Scientist: The target is a KTSC domain-containing protein from Bacillales, possibly just one domain of it, and the binder is a nanobody.

Target sequence: MRSFFRQFLPRQNQPQEITYKELDSKLIKAARYDLATSHLYIRFHDGRELVYCRVTPYAYNAFLNADSFSDHFHSFISQRYLNYQVM

Starting design: QVQLVESGGGLVQSGDSLRLSCTASGRDGIFDFMGWYRQAPGKRRELVADIDSDGEPLYADSVKGRFTISRDNTKDTVYLQMNSLKPEDTAVYYCNANDLVEQEGYWGKGTQVTVSS

A model of the two together, with the target as the first chain:
């Protein structure tokens, strides 16, 4: 009887799409930070996506607040963290 | 809608102290980071200090030992105690708050600090 009514309930466990934040930058198209893994995902306008590992919340907060995302990335991120291309 | 309102700026002499306050309204929950940036005329905005939700601070080298950041999560307020002020501390000071999970950042309108010699 209760399983009959479940047909009419919305599915609450559907996976949600991972949301990237679009950035105002000529180099960087969008970014996403996973706090649980400390992974910073960067999508570039040339179509590549890289993940940067062990980026602390402090480092990500500084990136979010940068006047220039491109300058900050080059100065503080691109050479500082283990990273690999994911697409 | 979130608002950040700064107070405590002013005109002081070299060696004086000021205390800045910034209160957030319009949001449930605490920010992961609250902090202060400053911008002097003709210069880029720079970090002065920030503080995470656990109270762990970070300072720019130019202010270490002179400035102290603190926060009161029950009031959604961040404070900047500025001691031994110098003319080079003259700037507009902006409150900043960030939620890293929602990737939302907010800025106040700024408060002027002017340090005369």
């Amino acid at each position: 009887m209760r399983s009959f009514f479940r047909q009419f309930l919305p599915r609450q466990n559907q996976p949600q799409e991972i949301t990237y934040k679009e950035l105002d930058s000529k180099l960087i198209k969008a970014a996403r930070y996973d706090l649980a893994t400390s992974h910073l995902y960067i999508r570039f306008h040339d179509g590549r996506e890289l993940v940067y590992c062990r980026v602390t919340p402090y480092a990500y907060n500084a990136f979010l607040n940068a006047d220039s995302f491109s300058d900050h990335f080059h100065s503080f991120i691109s050479q500082r963290y283990l990273n690999y291309q994911v697409m | 809608q979130v608002q950040l309102v700064e107070s405590g700026g002013g005109l002081v002499q070299s060696g004086d102290s000021l205390r800045l306050s910034c209160t957030a309204s319009g949001r449930d929950g605490i920010f992961d980071f609250m902090g202060w940036y400053r911008q002097a005329p003709g210069k880029r905005r720079e970090l002065v200090a920030d503080i995470d939700s656990d109270g762990e601070p970070l300072y720019a080298d130019s202010v270490k030992g002179r400035f102290t950041i603190s926060r009161d999560n029950t009031k959604d307020t961040v404070y900047l105690q500025m001691n031994s002020l110098k003319p080079e501390d003259t700037a507009v000071y902006y409150c900043n708050a960030n939620d890293l999970v929602e990737q939302e950042g907010y800025w106040g309108k700024g408060t002027q600090v002017t340090v005369s010699s």

Numbering sequentially along each chain, how does the nanobody sit?

Colleague: The structures and binding effects are all computed, not measured, so they may be mistaken. It lies against a target helix. The binder's Phe33, Leu100 and several CDR2 residues gather around the target's Pro57, Tyr58, Tyr60 and Asn61. Further along, binder Tyr37, Asn96 and Asn98 hydrogen-bond to target Asn65. Framework Arg45 forms a salt bridge with target Asp67, and CDR3's Gln103 reaches target Lys21.

Scientist: Does I51W/L100M favour or disfavour binding?

Colleague: It's predicted to disfavour binding. Ile51 in CDR2 has no lasting target contact, while Leu100 in CDR3 rests against the target's Pro57, Tyr60 and Asn61. The variant has no reliable placement, so either tryptophan's bulk or methionine's flexibility could be responsible. The starting design remains the parent.

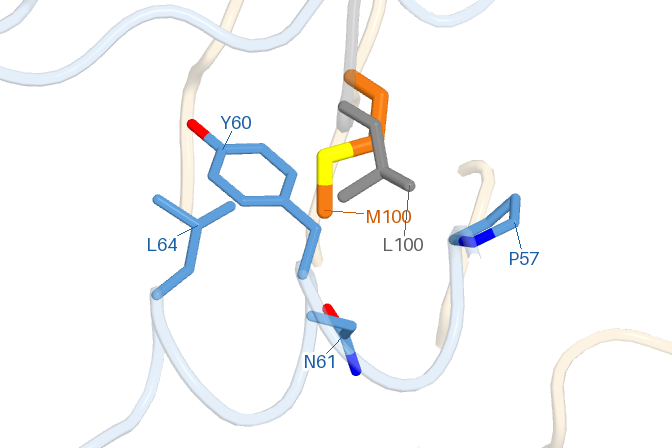
L100M overlaid on the earlier pose near target Pro57, Tyr60 and Asn61, with the old side chain gray, the new one orange and target residues blue. Dashes in these pictures mark polar contacts in a single prediction; the text counts only contacts that most of the models share.

Scientist: Weaker or stronger with D52S/G105A?

Colleague: Stronger, by prediction. In CDR2, Asp52 leans on target Tyr58, whereas the smaller, uncharged serine hydrogen-bonds to it. In CDR3, alanine brushes target Leu64 and Asn65, where glycine made no steady contact. Binder Asn98 also gains packing on Leu64 and Gln103 bonds to target Thr19's backbone, though Asp50 stops packing on Tyr58. Either mutation may help, and both enter the parent.

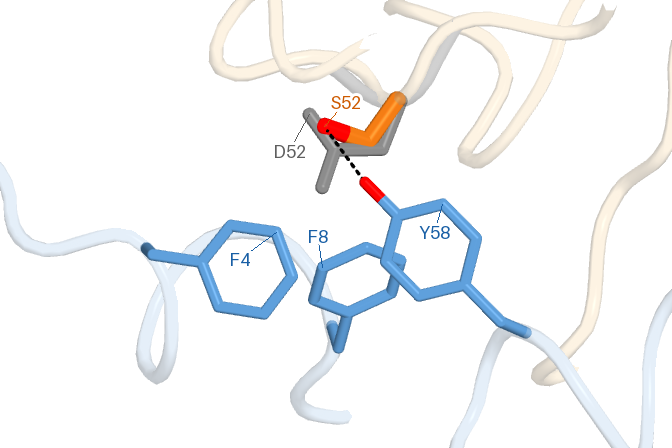
D52S beside target Tyr58, with the old binder overlaid on the new pose.

Scientist: Will the target be bound less tightly after Q103K?

Colleague: Yes, much less tightly in the prediction, with no convincing pose. Gln103 hydrogen-bonds to the target's Tyr60 and the backbone of Thr19 and Tyr33, and lies along Lys21. Its amide both donates and accepts hydrogen bonds. Lysine only donates, and would put a positive charge beside Lys21, which may explain the loss.

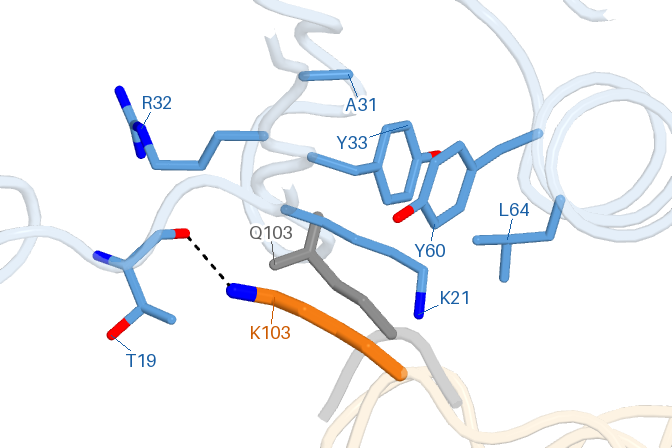
Q103K among target Thr19, Lys21, Tyr33 and Tyr60.

Scientist: How does F33P/D54W compare with the parent?

Colleague: It probably underperforms badly, and its position on the target is uncertain. Phe33 in CDR1 covers the target's Pro57, Tyr58 and Asn61, while Asp54 in CDR2 has no steady partner. Proline removes the aromatic ring and constrains the backbone, a plausible cause, though the tryptophan could contribute.

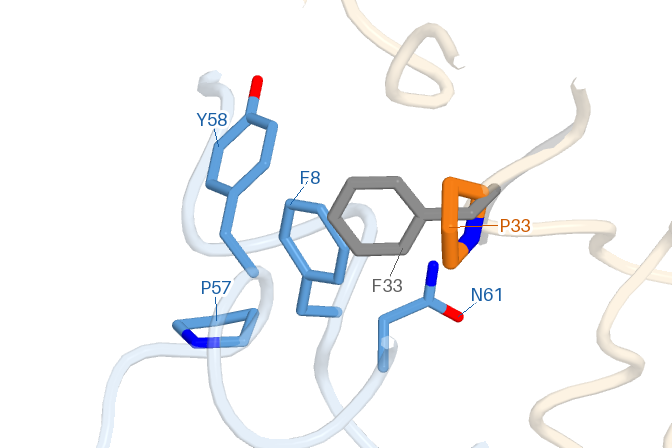
F33P overlaid on the earlier pose near target Pro57, Tyr58 and Asn61.

Scientist: Is N96Q a neutral change for binding?

Colleague: No, it's predicted to be very detrimental. Asn96, at the base of CDR3, hydrogen-bonds to target Asn65. Glutamine offers the same amide one carbon further out, yet no dependable pose emerges. I infer that this bond needs the shorter reach.

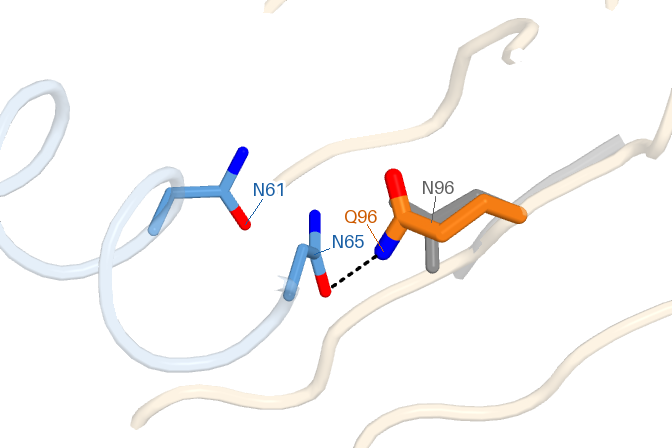
N96Q beside target Asn61 and Asn65.

Scientist: So if I introduce S53N/N98R, does binding go down?

Colleague: Yes, predicted binding drops sharply, leaving no clear pose. Ser53 in CDR2 makes no regular contact, but Asn98 in CDR3 hydrogen-bonds to target Asn61 and Asn65 and nestles against Leu64. A long, charged arginine may not fit there, although its effect isn't separated from that of S53N.

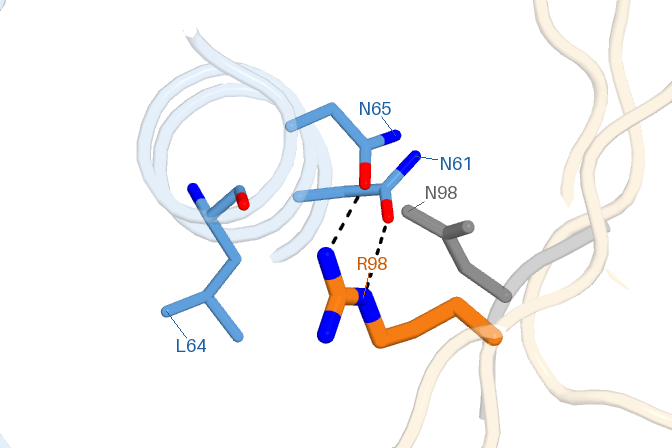
N98R among target Asn61, Leu64 and Asn65.

Scientist: What about N98L/Q103V, favourable or unfavourable?

Colleague: Strongly unfavourable, as modelled, with no trustworthy arrangement. Leucine is about asparagine's size but can't hydrogen-bond to target Asn61 or Asn65. Valine likewise can't replace glutamine's side-chain bonds around target Thr19, Tyr33 and Tyr60. Either polar loss might be enough.

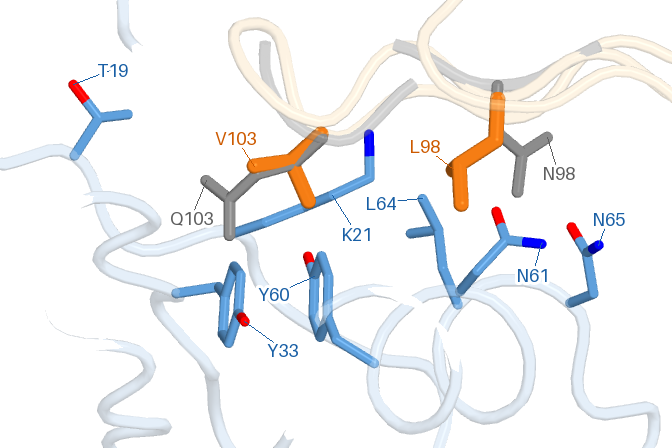
N98L/Q103V overlaid on the earlier pose near target Lys21, Tyr60, Asn61 and Asn65.

Scientist: Is the binder weaker or stronger with N96E/V101K?

Colleague: It's expected to be far weaker, and it has no settled pose. Glutamate lengthens the side chain that bonds to target Asn65, as glutamine did, and adds a charge. Val101 in CDR3 only grazes target Leu35, and lysine brings a charge to that greasy spot. Excess length at binder position 96 could suffice, but the mutations aren't separated.

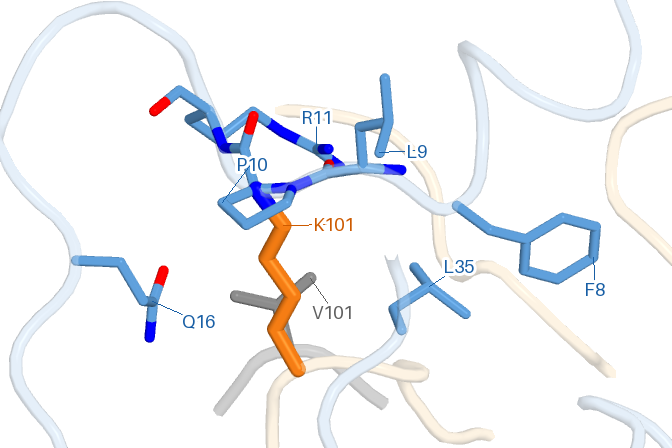
V101K overlaid on the earlier pose near target Phe8, Pro10 and Leu35.

Scientist: Does L58I loosen the hold on the target?

Colleague: No, the predicted hold is tighter. Leucine and isoleucine at this CDR2 position both pack against the target's Tyr58, so the contacts don't explain the gain. Branching nearer the backbone may seat the side chain better against the ring. Ile58 joins the parent.

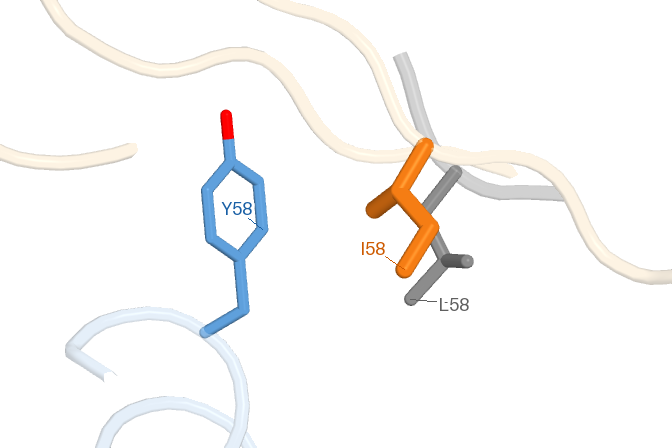
L58I against target Tyr58.

Scientist: How does F33L measure up to that parent?

Colleague: It probably falls far short, with no credible pose. Leucine keeps the hydrophobic character but lacks the broad, flat face that Phe33 lays over target Pro57, Tyr58 and Asn61. This mutation comes alone, so it suggests that the ring's size and shape matter.

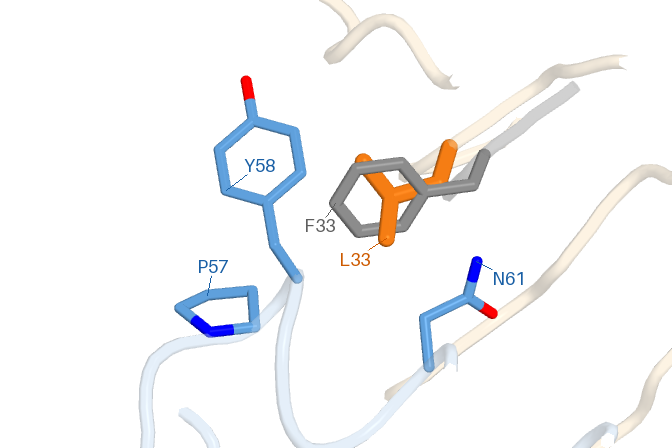
F33L beside target Pro57, Tyr58 and Asn61.

Scientist: Would E56L/L100W be neutral?

Colleague: No, it's computed to be highly detrimental, and the placement becomes uncertain. Glu56 in CDR2 bonds to target Tyr58 through its backbone, which leucine could in principle still do. Tryptophan may crowd the spot Leu100 fills among target Pro57, Tyr60 and Asn61, but I can't assign the loss to it alone.

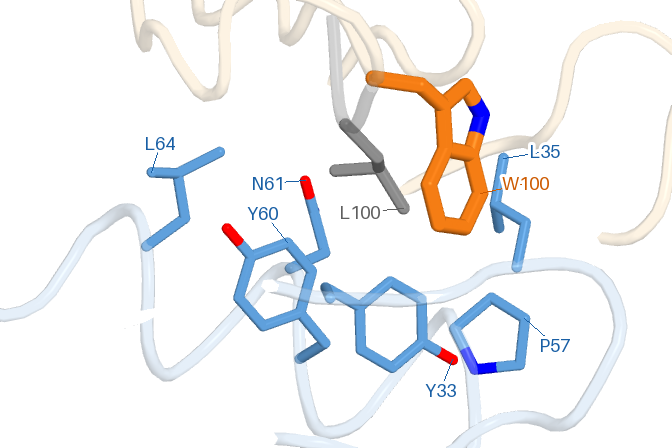
L100W overlaid on the earlier pose near target Pro57, Tyr60 and Asn61.

Scientist: If I put in Q103W, does binding drop?

Colleague: Yes, it drops in the prediction. Tryptophan does find a place against the target's Lys21, Ala31, Arg32, Tyr60 and Leu64, but glutamine's hydrogen bonds to Thr19, Lys21 and Tyr60 disappear. Broader packing apparently doesn't repay their loss.

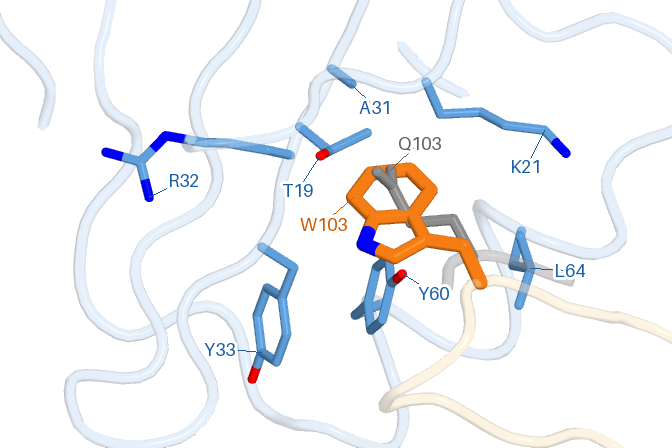
Q103W among target Lys21, Ala31, Arg32, Tyr60 and Leu64.

Scientist: Does I58L/E104K favour binding or disfavour it?

Colleague: Neither, as far as the prediction goes. The restored leucine has no steady contact with target Tyr58. In CDR3, Glu104's salt bridge to target Lys21 gives way to a lysine that just skims Leu64. Those losses don't explain an even result, though the bridge seems dispensable. The parent keeps Ile58 and Glu104.

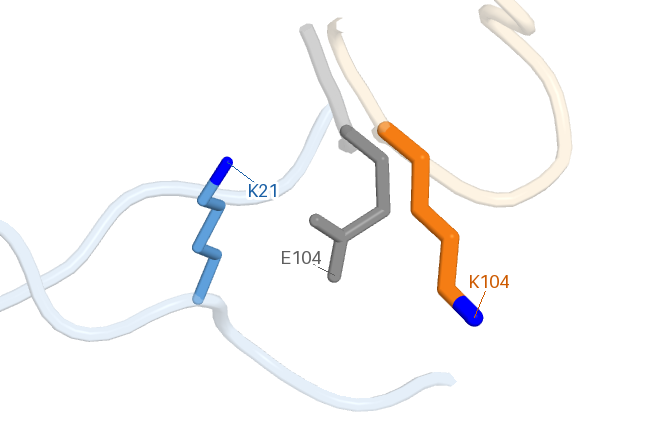
E104K near target Lys21.

Scientist: And D32H, weaker or stronger?

Colleague: Stronger, according to the prediction. Both aspartate and histidine at this CDR1 position make only glancing contact with target Leu35, so no new interaction accounts for it. Removing a negative charge near a hydrophobic residue might help. His32 is carried forward.

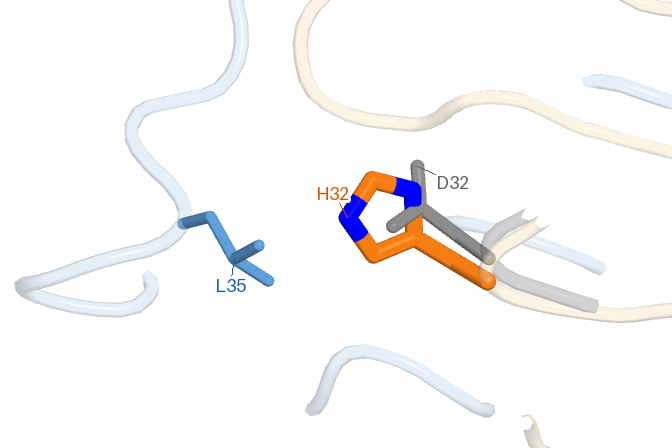
D32H near target Leu35.

Scientist: Is the target held less tightly with N98Y/L100Y?

Colleague: Yes, predicted binding is far looser, with no reliable pose. Asn98 bonds to target Asn61 and Asn65, and Leu100 fits against Pro57, Tyr60 and Asn61. Two large rings may overfill that stretch of helix, and tyrosine's distant hydroxyl is unlikely to stand in for asparagine's amide.

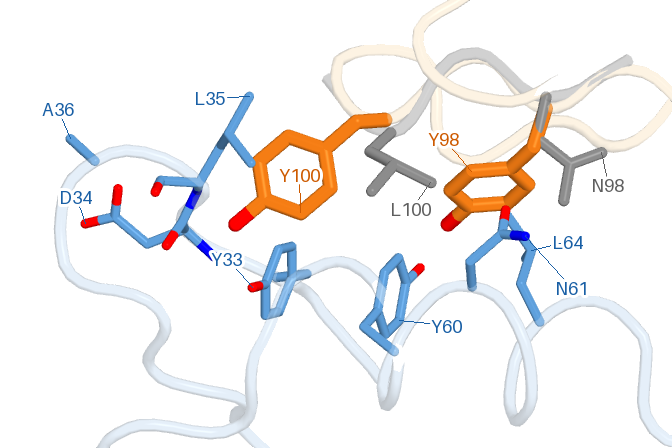
N98Y/L100Y overlaid on the earlier pose near target Tyr60, Asn61 and Leu64.

Scientist: How does I58M fare against the parent?

Colleague: It probably matches it. Methionine packs on target Tyr58 as isoleucine does, although binder Asp50 loses its hydrogen bond to target Asn61. The position seems to accept more than one hydrophobic shape. With no gain, Ile58 stays.

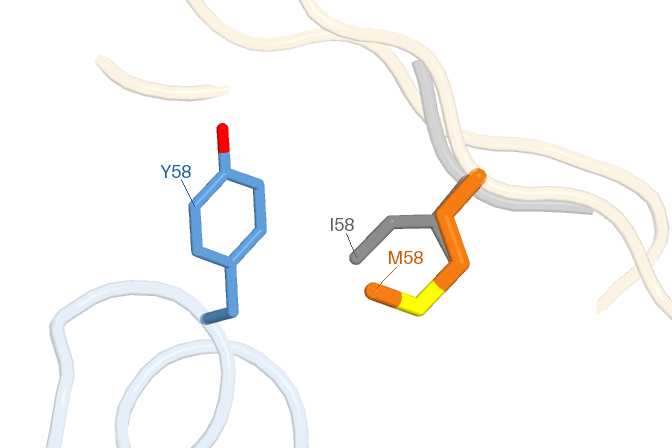
I58M against target Tyr58.

Scientist: Is V101W neutral for binding?

Colleague: No, the predicted harm is large, and no convincing pose remains. Valine's light touch on target Leu35 doesn't explain so big an effect. Perhaps there's little room, or tryptophan reshapes CDR3 and shifts the neighbouring Leu100 and Gln103.

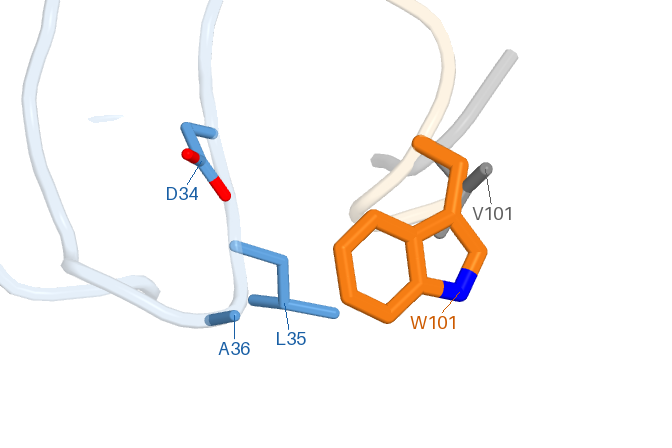
V101W overlaid on the earlier pose near target Asp34, Leu35 and Ala36.

Scientist: So with S53Y/E102K, does binding go down?

Colleague: No, predicted binding goes up. Where Ser53 had no steady partner, tyrosine packs on Phe8 in the target's N-terminal helix. Binder Ile30 and His32 also close onto Phe8, and Asp54 onto target Phe4. In CDR3, Lys102 only brushes target Lys21, as glutamate did. The new aromatic patch is the likelier explanation, though the charge reversal isn't tested alone. Both mutations pass into the parent.

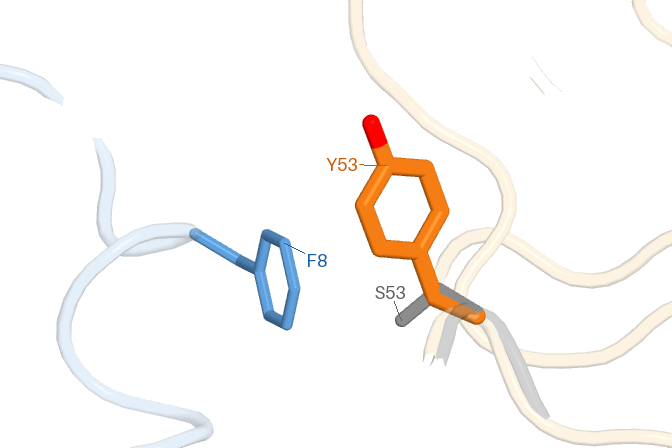
S53Y beside target Phe8, with the old binder overlaid on the new pose.

Scientist: Is A105F favourable or unfavourable?

Colleague: It's predicted to disfavour binding heavily. Ala105 now sits against target Leu64. Phenylalanine keeps that contact and reaches Lys21, and binder Val101 gains target Phe8. But Asn98 stops packing on target Asn61 and Leu64, and Arg45 loses its salt bridge to Asp67. The ring seems to wedge the binder away from the helix, so alanine stays.

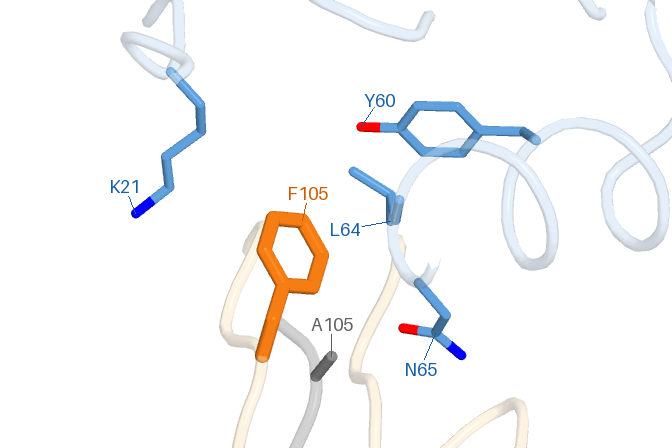
A105F among target Lys21, Tyr60, Leu64 and Asn65.

Scientist: Which design is best overall?

Colleague: The one with D32H/D52S/S53Y/L58I/E102K/G105A. It's predicted to bind far better than the start, with a confidently modelled interface.

Final design: QVQLVESGGGLVQSGDSLRLSCTASGRDGIFHFMGWYRQAPGKRRELVADISYDGEPIYADSVKGRFTISRDNTKDTVYLQMNSLKPEDTAVYYCNANDLVKQEAYWGKGTQVTVSS

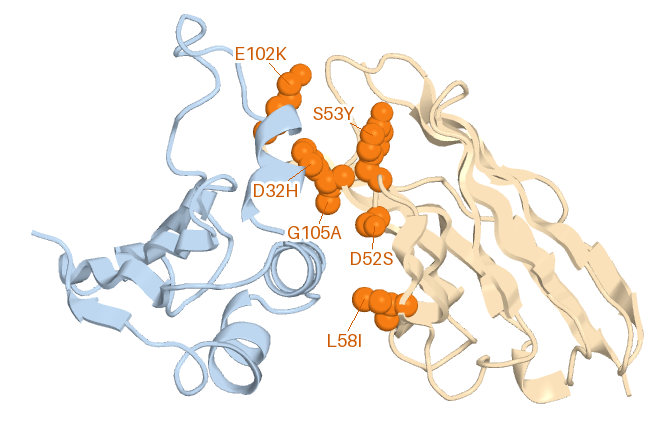
The final complex, with the target pale blue, the binder pale orange and side chains that differ from the start as orange spheres.

Scientist: What does this target want from a binder?

Colleague: The predictions favour a close fit along the helix from target Pro57 to Asn65. At one end, that means the binder's aromatic Phe33, a medium hydrophobe such as Leu100, and isoleucine or methionine facing target Tyr58. At the other, it means the short amides of binder Asn96 and Asn98, supported by framework Tyr37 and Trp107 at target Asn65 and Arg45 at Asp67. The case for Asn98 and Leu100 is less direct, since they only change in paired mutations.

Beside the helix, the predictions favour binder Gln103 bonding to the target backbone around Lys21, and small Ala105 against Leu64. Binder Tyr53, with Ile30 and His32, appears to extend the interface onto target Phe8. They argue against losing the Phe33 ring, lengthening Asn96, trading Gln103 for a positive or hydrophobic side chain, and putting large aromatics at binder positions 101 or 105.